Shaping a nanobody against a DUF2019 domain

A tryptophan set in a helix, with a tyrosine one turn away, is the landmark of this site on a DUF2019 domain-containing protein from Pseudomonadota. The nanobody mutants below are judged by how their modelled interfaces rate, so structures and outcomes alike are computed rather than measured.

Target sequence: MKFNNVAQAIQYFEKYSDIHGKATLEGNYKLANSSYKKIVSAKNYLLSMDEIDSLEVLLHSKSNSVINWAASYLLFSKNFSEISQEKLAEIANTSDIFGLAAETILSEWKLGNLSLEN

Starting nanobody: QVQLQESGGGLVQPGGSLRLSCAASGFTFSDYAMYWVRQAPEKGLEWVSTINLDGSKAYYKDSVKGRFTVSRDNAKNTLYLQMNSLKPEDAAQYYCARLKILKDGPGYMDYRGQGTQVTVSS

Modelled complex:
Amino acid sequence: MKFNNVAQAIQYFEKYSDIHGKATLEGNYKLANSSYKKIVSAKNYLLSMDEIDSLEVLLHSKSNSVINWAASYLLFSKNFSEISQEKLAEIANTSDIFGLAAETILSEWKLGNLSLEN
Amino acid sequence: QVQLQESGGGLVQPGGSLRLSCAASGFTFSDYAMYWVRQAPEKGLEWVSTINLDGSKAYYKDSVKGRFTVSRDNAKNTLYLQMNSLKPEDAAQYYCARLKILKDGPGYMDYRGQGTQVTVSS
Repeated sequence: MKFNNVAQAIQYFEKYSDIHGKATLEGNYKLANSSYKKIVSAKNYLLSMDEIDSLEVLLHSKSNSVINWAASYLLFSKNFSEISQEKLAEIANTSDIFGLAAETILSEWKLGNLSLEN
Repeated sequence: QVQLQESGGGLVQPGGSLRLSCAASGFTFSDYAMYWVRQAPEKGLEWVSTINLDGSKAYYKDSVKGRFTVSRDNAKNTLYLQMNSLKPEDAAQYYCARLKILKDGPGYMDYRGQGTQVTVSS
């Protein structure tokens, strides 16, 4: 996918972050993995435009999967790292698969295992 | 080579119990969150349960809460699913899966086993 602008990339990111969450919940690994690739493509576009911070709007999503994905990249933002950690900590307290994902993201962040490169 | 091998399925009566096992090899088991998923005939894959790296937190689909217990023994590289009070709707092929943590994002699920069949006679 080639993106024409930042808004398109954010919409694409949001769509496939939500699909990734639903596919993970259903055990549909083919759809989850294809959605991962689409999320990464949108993230790479945003990085190339120096617009990773534009994902901040997605921290207000009703989808915990979308929040987890956006926050995982915003952890690297000087402006939004702290709020992203707070959002992930809130989700980590839920008793569902997205809580486990948020807990794992925070654990890997503390260990220095996360990266913006794919 | 990464391998996941499920076992412990079989035929039980409604209300019965089974304990499934998933033997892991070819990777550092304790580095991965683990999933149980299932597939009934003519249905898609359905998430059942997830357990974190050290086994301290477990998560369940609502329809199995209180009946199923997921656990892991990291020293034996084995994941377990204790299934109690089995119902006809629990009949399915059961698979274990690992959550592969990529360098970014919430992760990536894969699984490598053939599954184990659970049949509940009515």

Numbering runs sequentially along each chain, not by an antibody scheme. Every mutation is in the nanobody, and each mutant is compared with the parent, the best design so far.

Y35F, in CDR1, leaves the ranking about where it was. The starting design has no reliably predicted placement on the target, so there are no earlier contacts to compare. The phenylalanine rests against target I97, but dropping the hydroxyl brings no evident benefit, and Y35 stays.

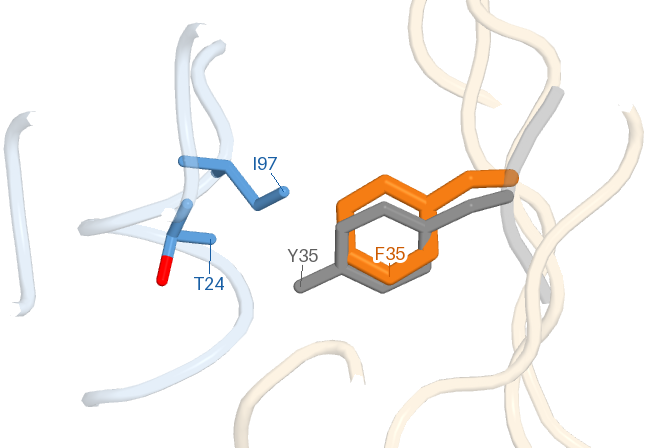
Y35F near target T24 and I97, with the old side chain in gray, the new one in orange and target residues in blue. These views use one predicted model apiece and draw its polar contacts as dashes; a bond that most other predictions lack is treated as absent in the text.

M109P, in CDR3, ranks far higher. Where the parent's placement is uncertain, the proline now sits against target T24, G27 and Y29. Its ring restricts the backbone and offers a compact nonpolar surface, so it may both shape the loop and fit this patch. This mutant becomes the parent.

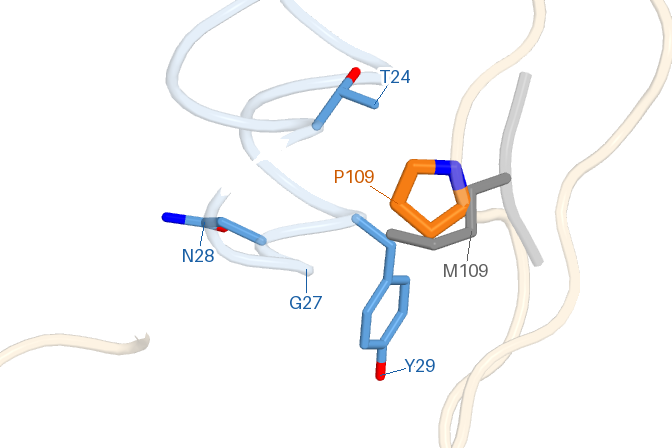
M109P beside target T24, G27, N28 and Y29.

P106M, also in CDR3, is computed to be strongly unfavorable. Both side chains touch target N68, W69 and I105, but nearby binder D104 loses its contacts with target Y36 and N118, and its hydrogen bond to target Y73 passes from backbone to side chain. The proline probably holds this stretch in shape, and it is kept.

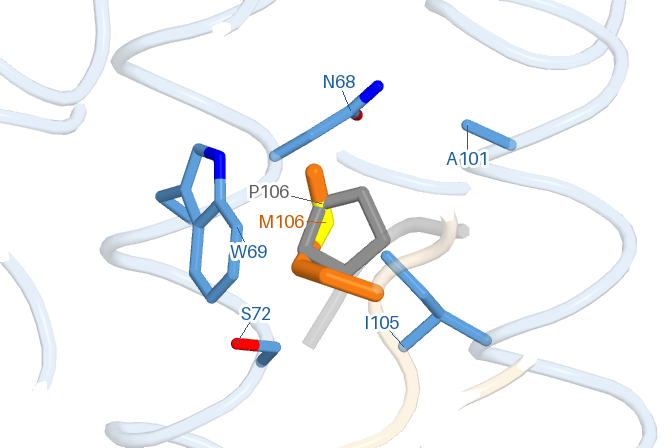
P106M among target N68, W69 and I105.

The CDR2 mutation Y59E ranks lower. The tyrosine lies against target S95, D96 and L100 and hydrogen-bonds to target E103, whereas glutamate only grazes S95. Losing the ring and bringing a negative charge toward two acidic residues are both plausible costs.

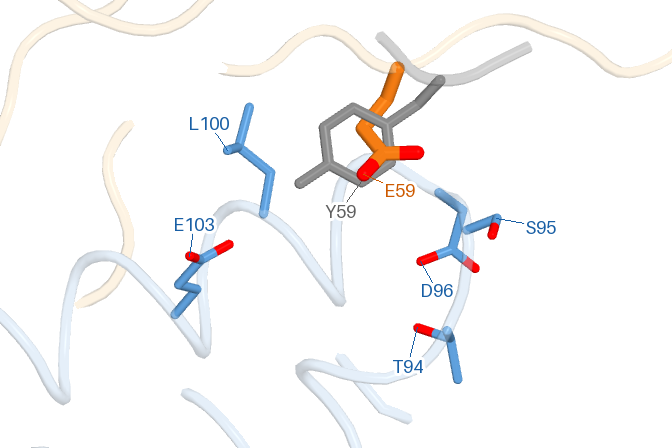
Y59E with target S95, D96, L100 and E103.

L102F, in CDR3, is expected to hurt. Leucine reaches both target Y36 and W69, the landmark tryptophan, while phenylalanine meets only Y36. Aromatic neighbors do not always call for another ring, and a branched side chain may simply fit here more easily.

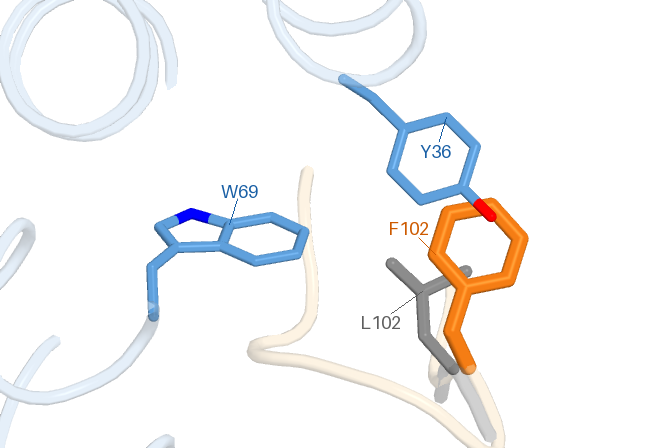
L102F next to target Y36 and W69.

Together, T50L in CDR2 and Y108T in CDR3 are computed to be strongly favorable. Leucine 50 settles against the hydrophobic target residues I97 and L100, which threonine scarcely reached. Tyrosine 108 lay against target H20, A32, N33 and Y36 and hydrogen-bonded to N33; the threonine replacing it makes just a hydrogen bond to H20. Binder P109 gains contact with target A32, while binder Y59 loses target D96, L100 and E103. This mutant alone cannot tell which mutation matters, and both pass into the new parent.

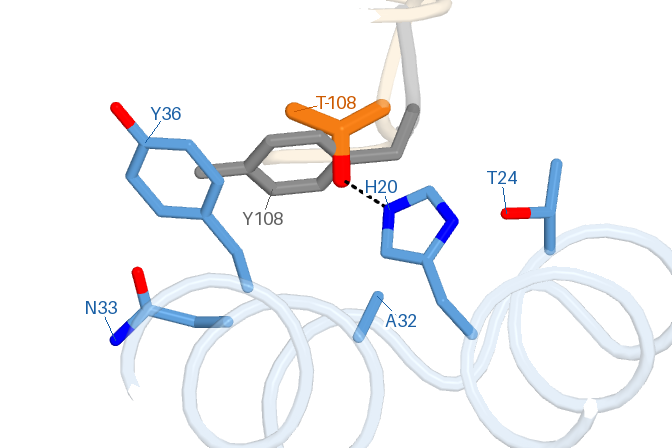
Y108T with target H20, A32, N33 and Y36.

Reverting position 50 with L50T is computed to be roughly neutral. Contact with target I97 and L100 fades, while binder K57 meets target E103 and binder Y59 regains target D96 and L100, perhaps in compensation. This points to Y108T as the main source of the preceding gain, possibly because a smaller residue lets neighboring P109 seat more fully. The parent keeps L50.

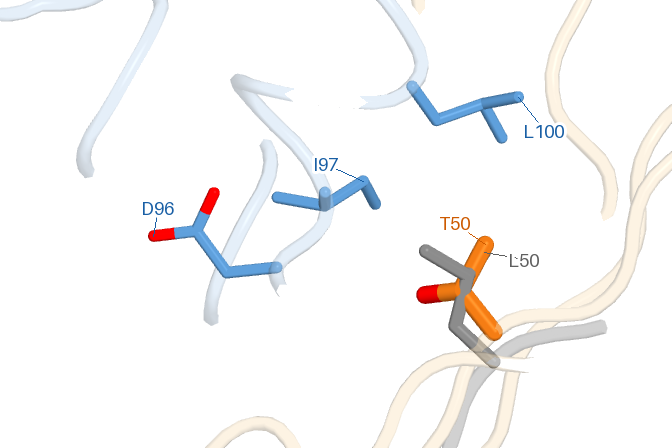
L50T near target D96, I97 and L100.

The CDR3 pair G105M and T108L ranks far lower. Glycine only brushed target W69, S72 and I105, whereas methionine presses on S72, I105 and L114. Leucine 108 trades the hydrogen bond to target H20 for contact with target Y36. Binder Y35, W47 and L102 each lose a contact as others form, suggesting that the added bulk shifts the interface, though neither mutation can be blamed alone.

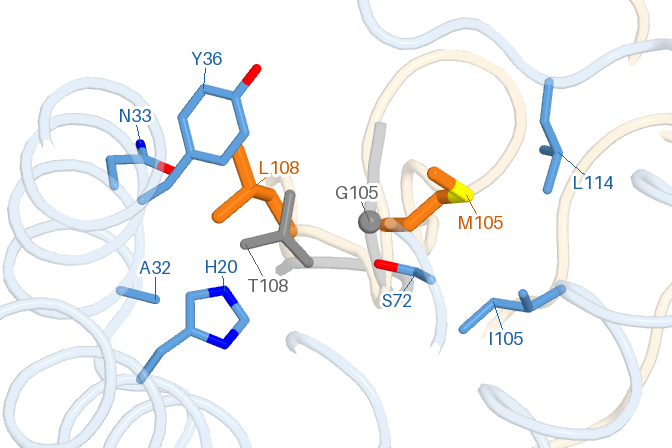
G105M and T108L with target H20, Y36, S72, I105 and L114.

Combining D104N with T108L is expected to hurt considerably. Aspartate 104 hydrogen-bonds to target Y36 and N118 and, through its backbone, to Y73. Asparagine instead bonds to the target backbone at S115, L116 and E117. Leucine 108 lies against target A32, N33 and Y36, again without the H20 bond. Both mutants carrying T108L fare badly, which casts suspicion on it without isolating it.

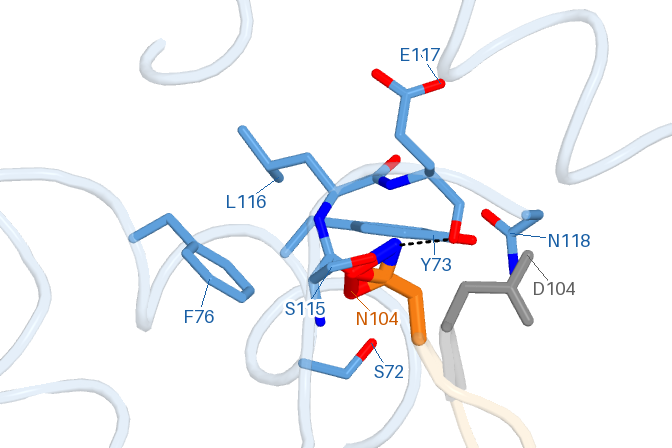
D104N beside target Y73, S115, L116, E117 and N118.

With P109I, the design falls far below the parent. Proline touches target T24, Y29 and A32; isoleucine keeps the first two and exchanges A32 for G27. A nonpolar side chain is apparently not enough, and the ring's shape or backbone constraint may be what counts.

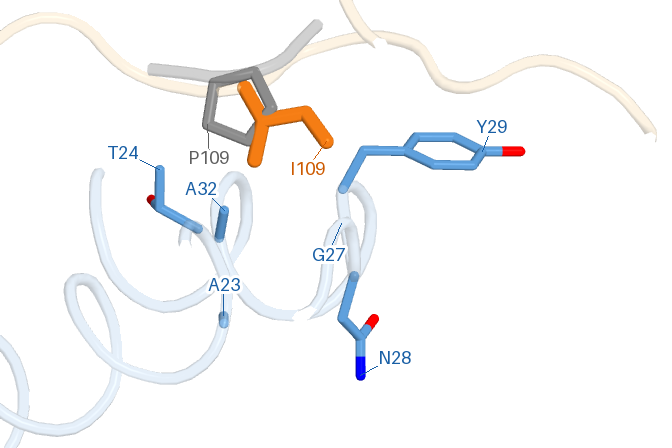
P109I among target T24, G27, Y29 and A32.

D104L is computed to be unfavorable. Leucine finds a broad surface on target S72, Y73, F76, L114 and L116 but gives up the aspartate's hydrogen bonds. The backbone pairing of binder K103 with target S115 also disappears, as does the contact of binder I101 with target T104. The extra packing seems not to repay these losses.

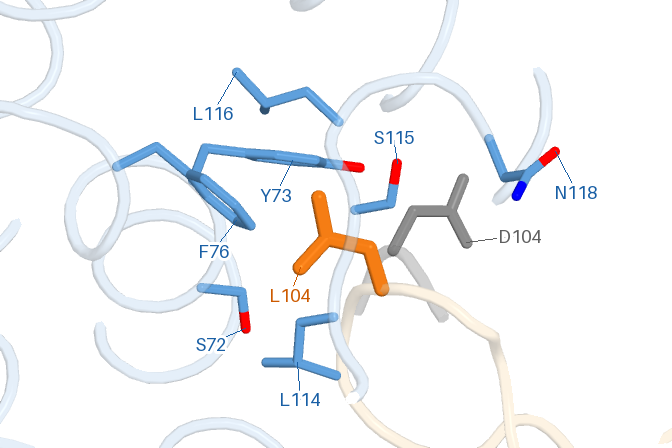
D104L with target S72, Y73, F76, L114 and L116.

L50W ranks far lower. Tryptophan retains leucine's contacts with target I97 and L100, and adds packing against target D96 and a hydrogen bond to its backbone, so the contacts do not explain the drop. Since threonine and leucine are both tolerated, the indole may simply be too large.

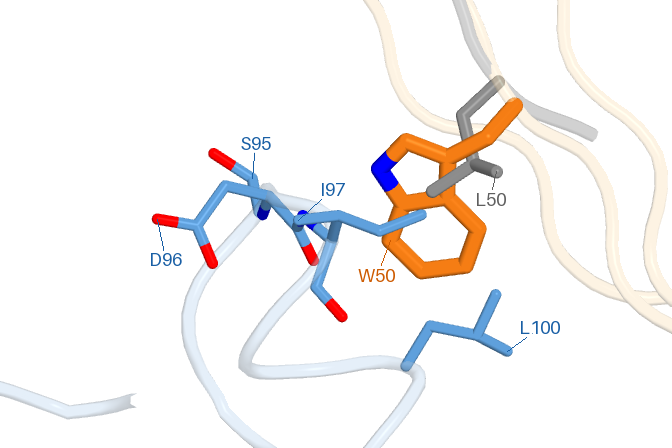
L50W near target D96, I97 and L100.

The double mutation D104M and P106Y is expected to hurt. Methionine rests on target W69, S72 and Y73 without the aspartate's hydrogen bonds. Tyrosine keeps the proline's partners, adds target A101 and hydrogen-bonds to target S65. Lost polar bonds or a looser loop could each account for the result.

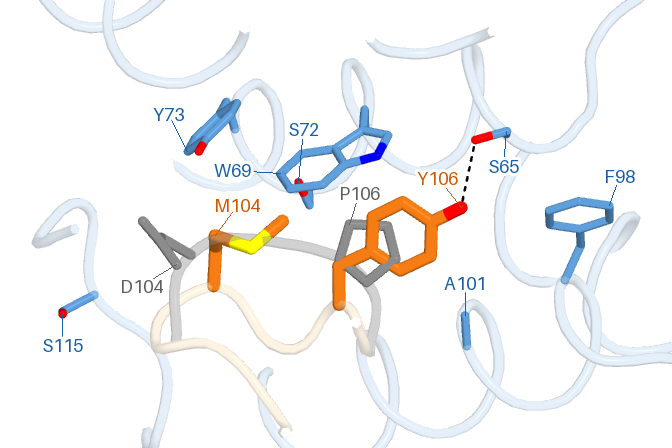
D104M and P106Y with target S65, W69, S72, Y73 and A101.

G105T together with P106I is computed to be highly unfavorable. Local contacts change little: position 105 still only skims the target, and isoleucine meets target N68, W69 and I105 as proline did. However, binder L102 leaves target Y36, and the backbones of binder K103 and D104 lose their hydrogen bonds to target S115 and Y73. Two beta-branched residues may be unable to follow the bend that glycine and proline allow.

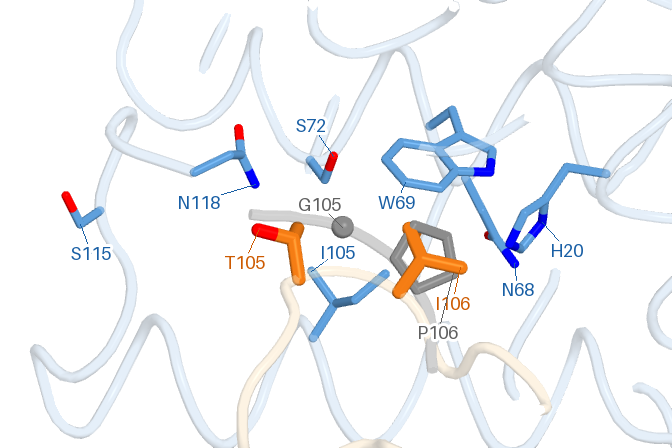
G105T and P106I beside target N68, W69, S72 and I105.

P109M ranks far below the parent. Methionine touches target G27 and Y29 but lets go of T24 and A32. Farther away, binder Y35 loses target G27, and framework residue W47 loses both its contact with target D96 and its backbone hydrogen bond with target L25. A flexible residue here seems to unsettle the interface well beyond its own loop.

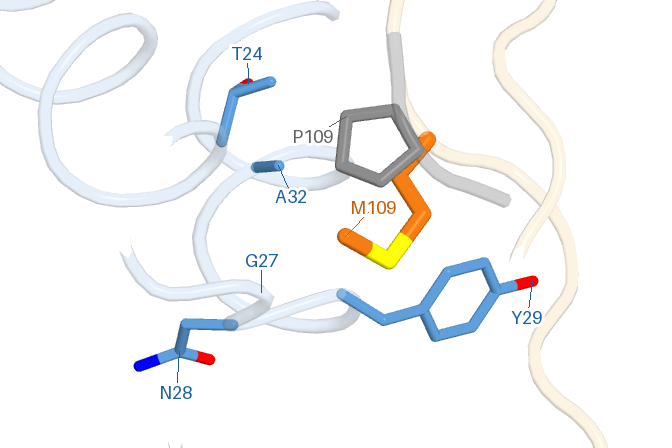
P109M with target T24, G27, Y29 and A32.

P109A is computed to be unfavorable. Alanine contacts target T24, G27 and Y29 but misses A32, and the backbone bond between binder W47 and target L25 is lost. It costs less than isoleucine or methionine, suggesting that small size supplies part of what proline offers.

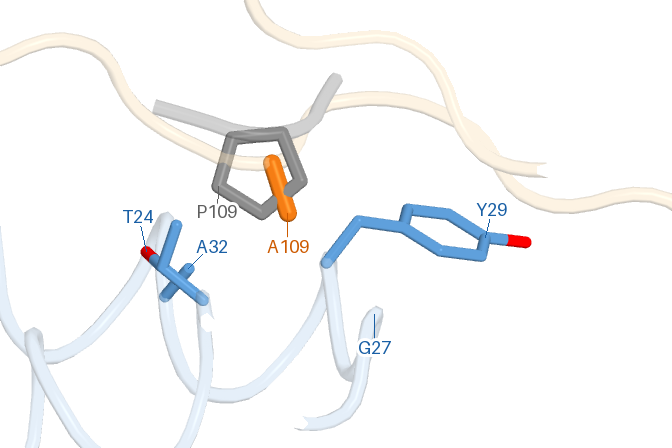
P109A near target T24, G27, Y29 and A32.

G107P, in CDR3, is expected to help. Glycine made only glancing contact with target H20, while proline lies against target A101 and T104, and binder Y59 regains target L100. The ring probably fills unused space while stiffening the loop. This mutation is kept.

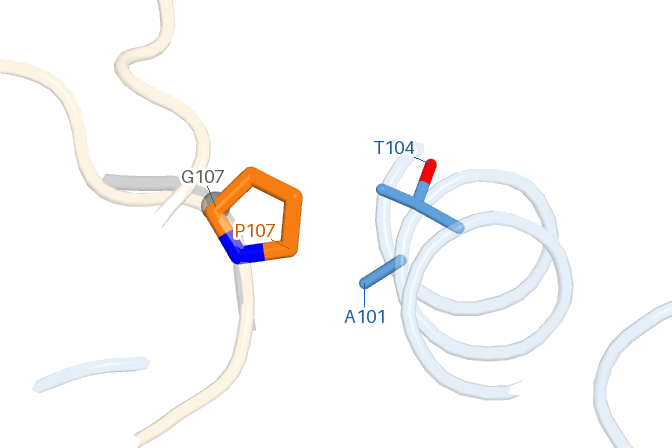
G107P beside target A101 and T104.

The best design overall carries T50L, G107P, Y108T and M109P. It ranks far higher than the start and has a confidently predicted interface.

Final nanobody: QVQLQESGGGLVQPGGSLRLSCAASGFTFSDYAMYWVRQAPEKGLEWVSLINLDGSKAYYKDSVKGRFTVSRDNAKNTLYLQMNSLKPEDAAQYYCARLKILKDGPPTPDYRGQGTQVTVSS

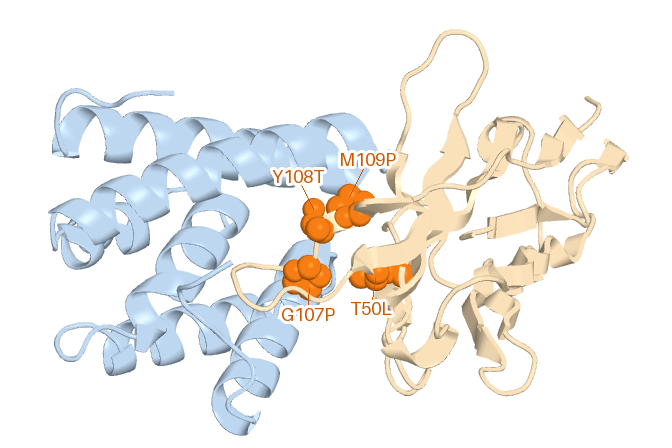
The whole final complex, with the target in pale blue, the nanobody in pale orange and the side chains that differ from the start as orange spheres.

Against this target, the predictions favor a compact, proline-rich CDR3. Binder P106 lies against target N68, W69 and I105, binder P107 against target A101 and T104, and binder P109 against target T24, Y29 and A32. Around these prolines, they favor a small polar threonine at 108 to bond with target H20, an aspartate at 104 to bond with target Y36, and leucine over phenylalanine at 102. Glycine is the cautious choice at 105, although it is never varied alone.

Outside CDR3, the predictions prefer tyrosine to glutamate at 59, facing target D96, L100 and E103, and accept either threonine or leucine at 50. In the model, binder Y35, W47, K103 and R112 hydrogen-bond to the target backbone, and binder K57 forms a salt bridge with target E103, though the Y35 hydroxyl makes no evident difference in the starting design and the others are untested. The changes to avoid are replacing the prolines at 106 and 109, putting a very large ring at 50, bringing negative charge to 59, and trading the hydrogen bonds at 104 for hydrophobic bulk.